Designing a minibinder against an AIG2-like gamma-glutamyl cyclotransferase

How can a small helical protein grip a surface where acidic side chains and exposed backbone lie among scattered nonpolar groups? Polar atoms need partners to replace the water they lose, while nonpolar ones need a close fit. That is the problem posed by this site on an AIG2-like gamma-glutamyl cyclotransferase from Alphaproteobacteria.

The target sequence is: MTTDNQKEYLFTYGTLQQDGVQQSTFGRVLEGKEDELPGYMQQVIEITDPEVTRKSGRHAHRIAVKCDDPTKSVKGKVLEVTKAELQATDEYEVSDYKRTRVTLKSGTEAWAYVKRA

The 94-residue starting binder is: DREERFLAFLERLAERMKGEDRRRFRRLMRRMRERFERFRENAERERVSPEEYRRQFRELLKFMVEIVLRFASRVGFRFDERDLKEIRELLEEQ

Every structure and every verdict on binding here comes from computation, and none from experiment.

At the start, the binder's second helix lies along target Gln23 and Ser24 and reaches Tyr92. Its third helix runs from target Asp19 past Tyr92 to the loops bearing Ile47 and Asp96, and its fourth meets target Val52. Each round tests binder replacements against the working design, the best one so far.

1. Q: What do E46Q, Q56E and S73A do? Binder Glu46 grazes target Gln23 and Gly27, Gln56 rests on target Asp19 and Gly20, and Ser73 hydrogen-bonds to the backbone of target Ile47. A: They are predicted to weaken binding and are dropped. No reliable pose emerges. Placing a carboxylate beside target Asp19 may cause repulsion, though the other replacements could also contribute.

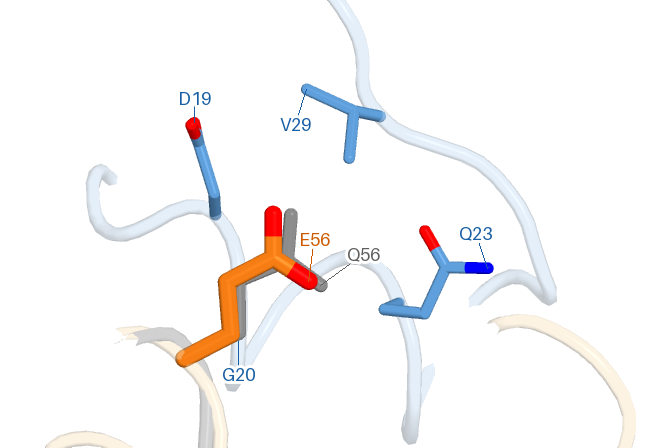
Q56E, laid onto the earlier pose near target Asp19, Gly20 and Gln23, with the old side chain gray, the new one orange and target residues blue. Throughout, dashed lines are the polar contacts of just the one model drawn; only those that persist from model to model count as bonds in the text.

2. Q: Binder Arg35 hydrogen-bonds to target Ser24, Thr25 and Tyr92, and Phe39 lies against target Gln23. How do R35Q and F39E fare? A: Predicted affinity is lower, so the starting design stays. The variant cannot be placed with confidence. Trading an aromatic packing surface for a charge that is costly to bury is one plausible cause, but it is not separated from the loss of arginine.

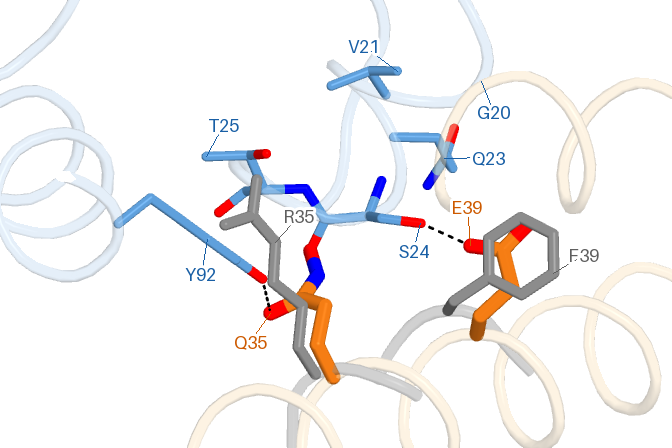
R35Q and F39E near target Gln23, Ser24, Thr25 and Tyr92.

3. Q: What about R38I and K62D, where binder Arg38 only brushes target Ser24 and Lys62 has no lasting partner? A: The modelled interface improves, and both enter the working design. Ile38 packs against target Ser24, while Asp62 forms a salt bridge with target Arg58. Binder Val65, Glu66 and Leu69 also engage that arginine. Reversing the charge at 62 probably makes this stretch more welcoming to it, although Ile38 may share the credit.

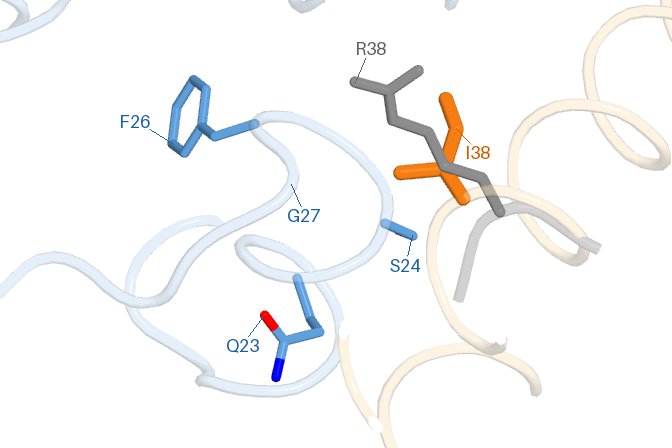
R38I beside target Gln23, Ser24, Phe26 and Gly27.

4. Q: Binder Arg74 bonds to target Ser95 and Asp96, Phe79 touches target Val52, and Leu91 touches target Arg58. What follows from R74K, F79I and L91I? A: The set is predicted to be neutral and is not kept. Lys74 retains the hydrogen bond and salt bridge, Ile79 still meets target Val52, and Ile91 makes only glancing contact. Similar chemistry seems to do much the same job.

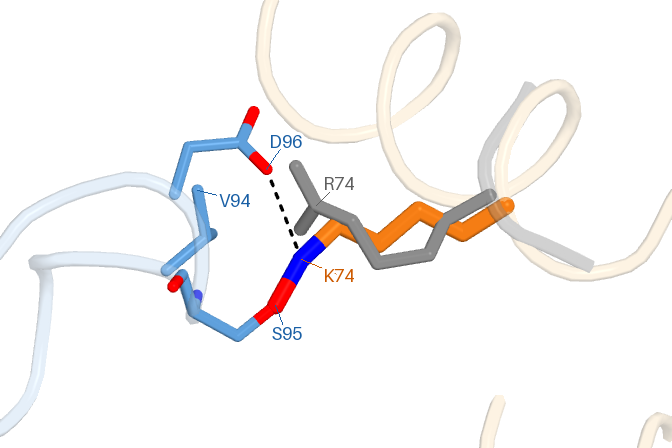
R74K beside target Val94, Ser95 and Asp96.

5. Q: How does the design respond to L28F, E59R and D62N? Binder Leu28 has no steady contact, Glu59 hydrogen-bonds to the backbone of target Asp19 and Gly20, and Asp62 pairs with target Arg58. A: The modelled interface deteriorates sharply, leaving no credible pose, and the variant is discarded. Backbone NH groups at the start of a helix suit a carboxylate, which arginine cannot mimic. That may explain the drop, along with the lost charge at 62.

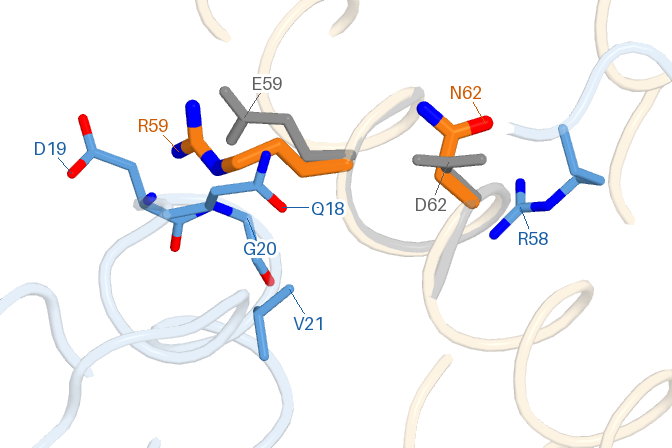
E59R and D62N, laid onto the earlier pose near target Gln18, Asp19, Gly20 and Arg58.

6. Q: Binder Leu60 sits against target Ser24, while Arg88 touches target Ser56 and hydrogen-bonds to the backbone of target Lys55. What is the effect of L60A and R88K? A: They are predicted to be beneficial and are carried forward. Ala60 hardly reaches the target, and Lys88 keeps only the packing. Elsewhere, binder Arg31 gains a salt bridge to target Glu91, and Glu59 settles against target Gly20. A smaller residue at 60 may let the helices seat differently, though neither replacement is tested alone.

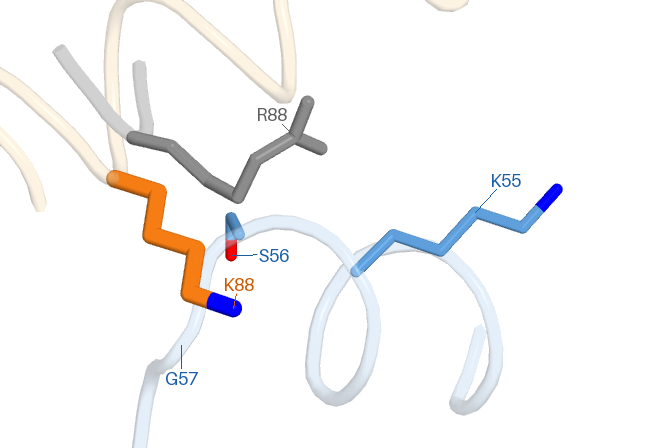
R88K near target Lys55, Ser56 and Gly57.

7. Q: What happens with D62Y, E66M and F79L? Binder Asp62 and Glu66 both form salt bridges with target Arg58, Glu66 also hydrogen-bonds to target His61, and Phe79 contacts target Val52. A: The combination is expected to hurt and is set aside. Tyr62 and Met66 both pack against target Arg58, while Leu79 nearly loses touch with target Val52. Packing alone appears to be a poor substitute for charge pairing here.

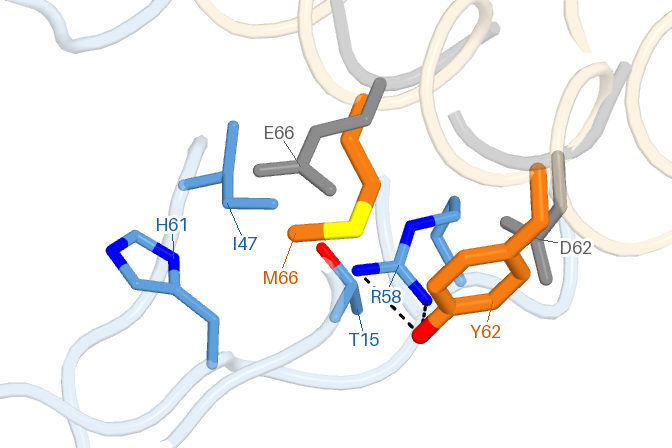
E66M and D62Y among target Thr15, Ile47, Arg58 and His61.

8. Q: Binder Glu66 engages target Ile47, Arg58 and His61, and Ser73 hydrogen-bonds to the backbone of target Ile47. Where do E66L and S73H lead? A: Predicted affinity is lower, and the working design stands. Leu66 touches only target His61, and His73 rests on target Thr48 without the backbone bond. As in round 7, removing the acid at 66 accompanies a decline, suggesting that its polar contacts matter.

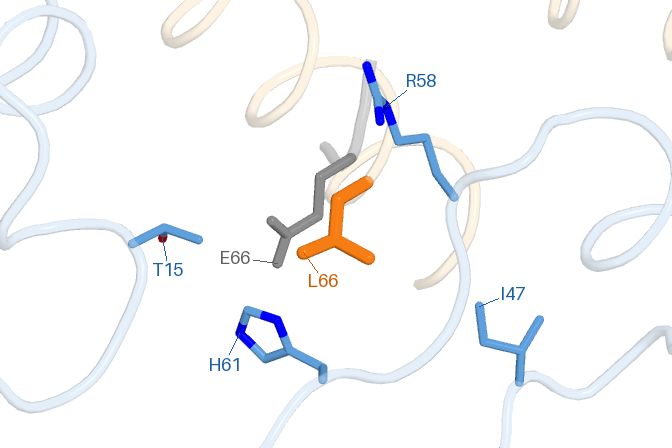
E66L among target Thr15, Ile47, Arg58 and His61.

9. Q: Do E34R and M64F change anything, given that binder Glu34 has no regular partner and Met64 skims target Ser24? A: Predicted binding is about the same, and neither is adopted. Arg34 finds no partner either. Phe64 packs on target Ser24, but binder Phe79 loses target Val52, so a small gain may be offset elsewhere.

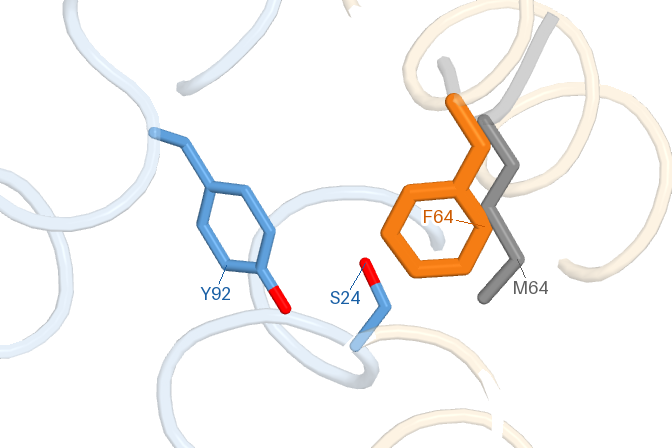
M64F near target Ser24 and Tyr92.

10. Q: What if S73H comes with E92D? Binder Ser73 bonds to the backbone of target Ile47 and touches Thr48, whereas binder Glu92 has no stable contact. A: The pair is predicted to be neutral and is left behind. His73 packs against target Ile47 and Thr48, and Asp92 stays unengaged. The serine's hydrogen bond thus looks dispensable, which points to E66L as the likelier cause in round 8.

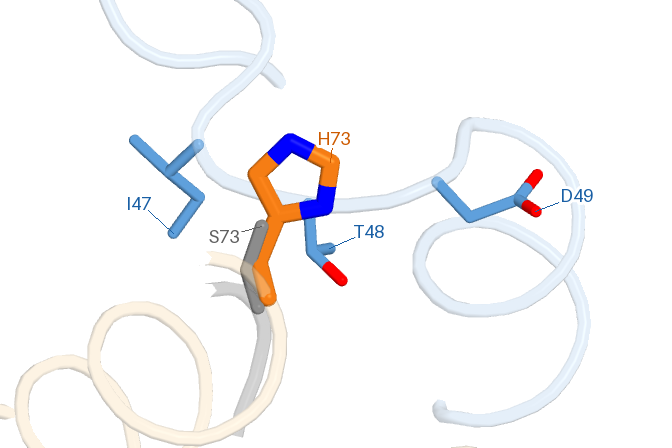
S73H beside target Ile47, Thr48 and Asp49.

11. Q: Binder Arg35 bonds to the backbone of target Ser24, and Glu59 to that of target Asp19 and Gly20. How do R35L and E59N perform? A: They are predicted to weaken binding greatly and are rejected. No dependable pose is found. Asparagine is shorter than glutamate and uncharged, so it may fail to hold that backbone. This echoes round 5, although position 59 does not change alone in either case.

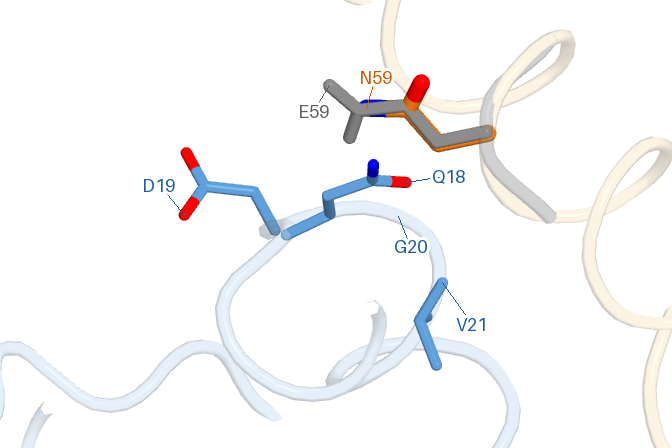
E59N, laid onto the earlier pose near target Gln18, Asp19, Gly20 and Val21.

12. Q: What comes of N42A and A43M, when binder Asn42 hydrogen-bonds to the backbone of target Gly27 and Ala43 makes no steady contact? A: Predicted affinity is higher, and both join the working design. Ala42 sits against target Gly27, and Met43 reaches target Gln23. Binder Phe39 gains target Ser24, and Arg35 regains target Tyr92. A small residue facing glycine, with a longer one beside it, plausibly fits this surface more closely.

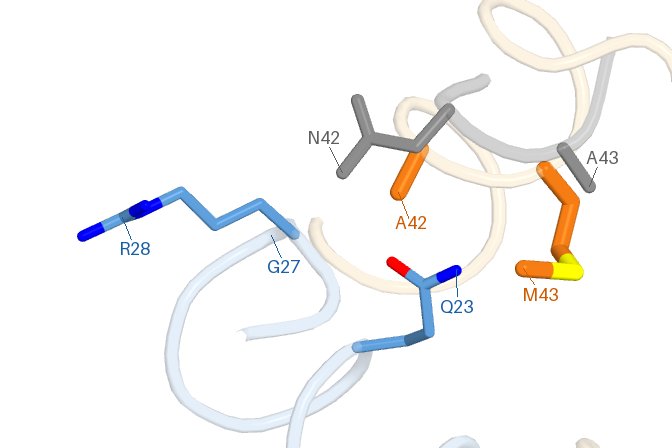
N42A and A43M near target Gln23, Gly27 and Arg28.

13. Q: Binder Arg35 hydrogen-bonds to target Thr25 and Tyr92, and Ile67 lies against the same tyrosine. What do R35M and I67Y bring? A: The pair is predicted to be strongly deleterious and is not retained. Both new residues touch target Tyr92, but the hydrogen bonds from 35 disappear, and contacts with target Arg58 and His61 are lost farther along. The bulky Tyr67 may displace the third helix, though its effect is not isolated.

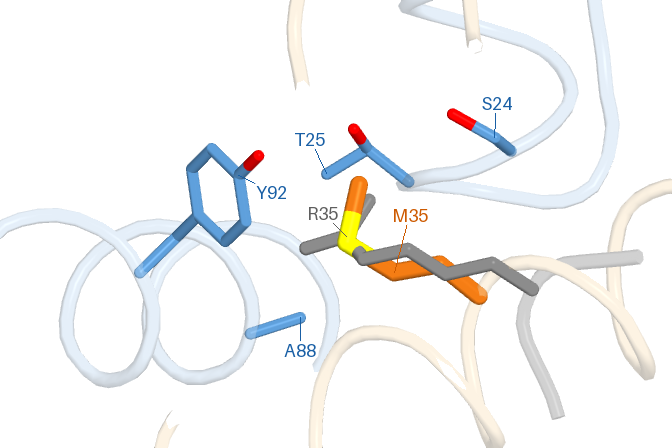
R35M among target Ser24, Thr25, Ala88 and Tyr92.

14. Q: And R35A with F63R? Binder Arg35 contacts target Ser24, Thr25 and Tyr92, while Phe63 packs against target Val21 and Tyr92. A: The modelled interface deteriorates severely, so the working design is unchanged. The variant has no trustworthy pose. Putting a charged group in place of an aromatic ring on this nonpolar patch is a likely cause, with the role of Ala35 unresolved.

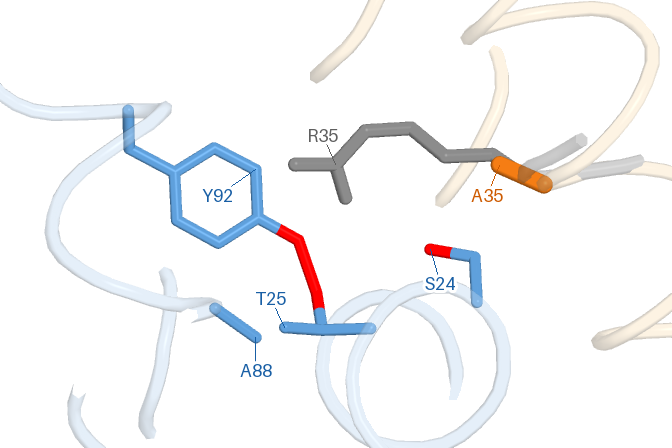
R35A, laid onto the earlier pose near target Ser24, Thr25, Ala88 and Tyr92.

15. Q: What results from R35G, Q56L and R74H? Binder Arg35 bonds to target Thr25 and Tyr92, Gln56 covers target Asp19 and Gly20 and bonds to Gln23, and Arg74 now only grazes target Val94 and Ser95. A: Together they are expected to help, and all are kept. Gly35 scarcely touches the target, but binder Arg31 now packs against target Tyr92. Leu56 preserves the packing on target Asp19 and Gly20, and His74 hydrogen-bonds to target Ser95 and Asp96. Any of these could contribute. Arg35 is evidently dispensable in this setting, so earlier declines involving it may owe more to the accompanying replacements.

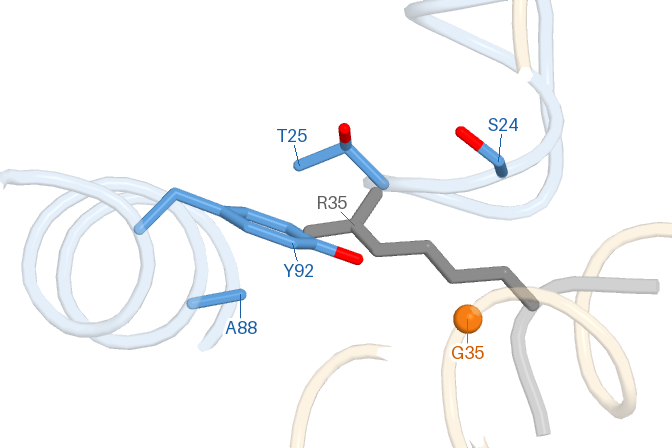
R35G among target Ser24, Thr25, Ala88 and Tyr92.

16. Q: Binder Glu34 now lies near the like-charged target Glu91, and Ile67 lightly touches target Tyr92 and Val94. What do E34R and I67N do? A: They are predicted to be neutral and are not taken up. Arg34 removes the like-charge pairing but gains no partner, and Asn67 packs against target Tyr92. The repulsion is probably mild, and position 67 seems to tolerate a compact polar residue.

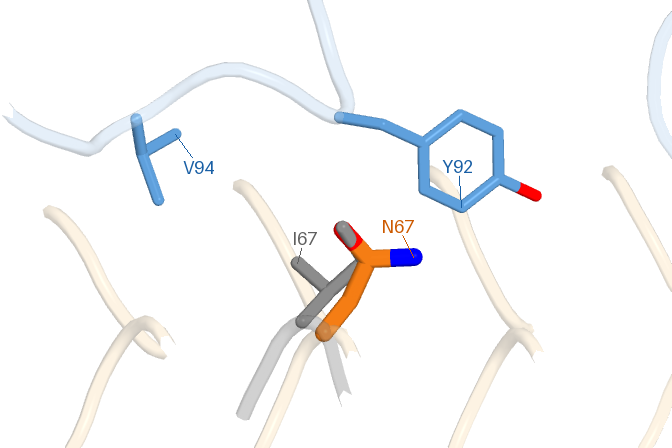
I67N near target Tyr92 and Val94.

17. Q: How do I38Y and L69M fare, where binder Ile38 skims target Gln23 through Gly27 and Leu69 brushes target Ile47? A: They are predicted to weaken binding and are dropped. Tyr38 packs against target Gly27, and Met69 against target Ile47 and Arg58. These added contacts do not explain the decline.

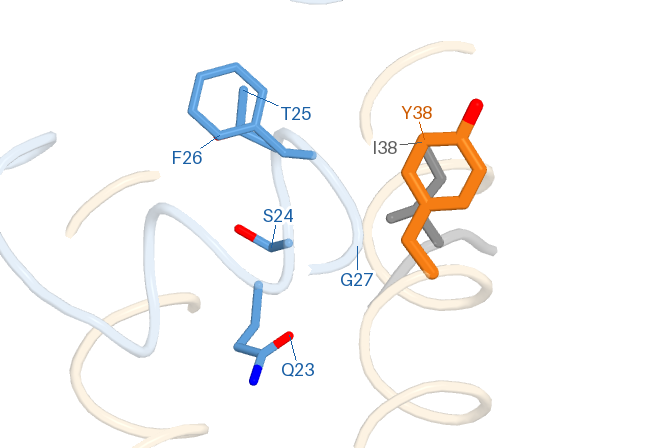
I38Y along target Gln23, Ser24, Thr25, Phe26 and Gly27.

The best design overall comes from round 15 and carries R35G, R38I, N42A, A43M, Q56L, L60A, K62D, R74H and R88K. Its modelled interface is confident and far better than the starting one.

Its sequence is: DREERFLAFLERLAERMKGEDRRRFRRLMRRMREGFEIFREAMERERVSPEEYRRLFREALDFMVEIVLRFASHVGFRFDERDLKEIKELLEEQ

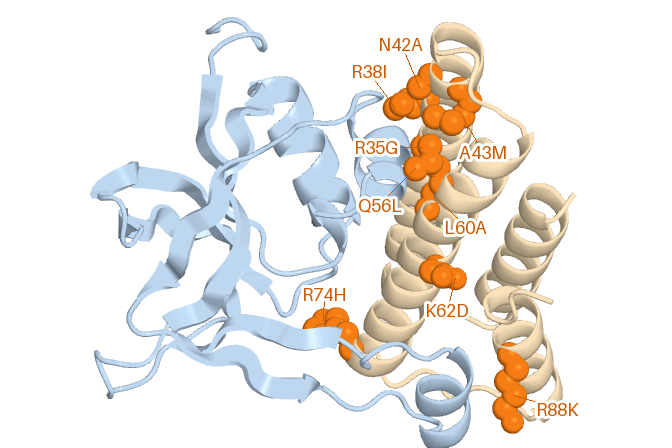
The final complex, with the target pale blue, the binder pale orange and side chains that differ from the start shown as orange spheres.

What does this target want from a binder? Since replacements always come in groups, each preference is an inference. The predictions favor a glutamate at binder position 59 for the backbone of target Asp19 and Gly20, an aromatic ring at 63 against target Val21 and Tyr92, and acids at 62 and 66 near target Arg58 and His61. Along target Gln23 to Gly27, they favor a close fit from binder Phe39, a small Ala42 and a longer Met43, with Leu56 and a small Ala60 on the neighboring helix.

In the final model, binder Arg31 pairs with target Glu91, Arg70 engages target Glu93 and Tyr97, and a hydrogen-bonding residue at 74 meets target Ser95 and Asp96. Nonpolar Leu84 and Ile87 cover target Val52. Binder positions 34 and 73 look permissive, and 35 can do without its arginine.

The predictions argue against removing the acids at binder positions 59, 62 and 66, putting charge at 39 or 63, or placing an acid at 56 beside target Asp19. More tentatively, they also disfavor bulky tyrosines at 38 and 67.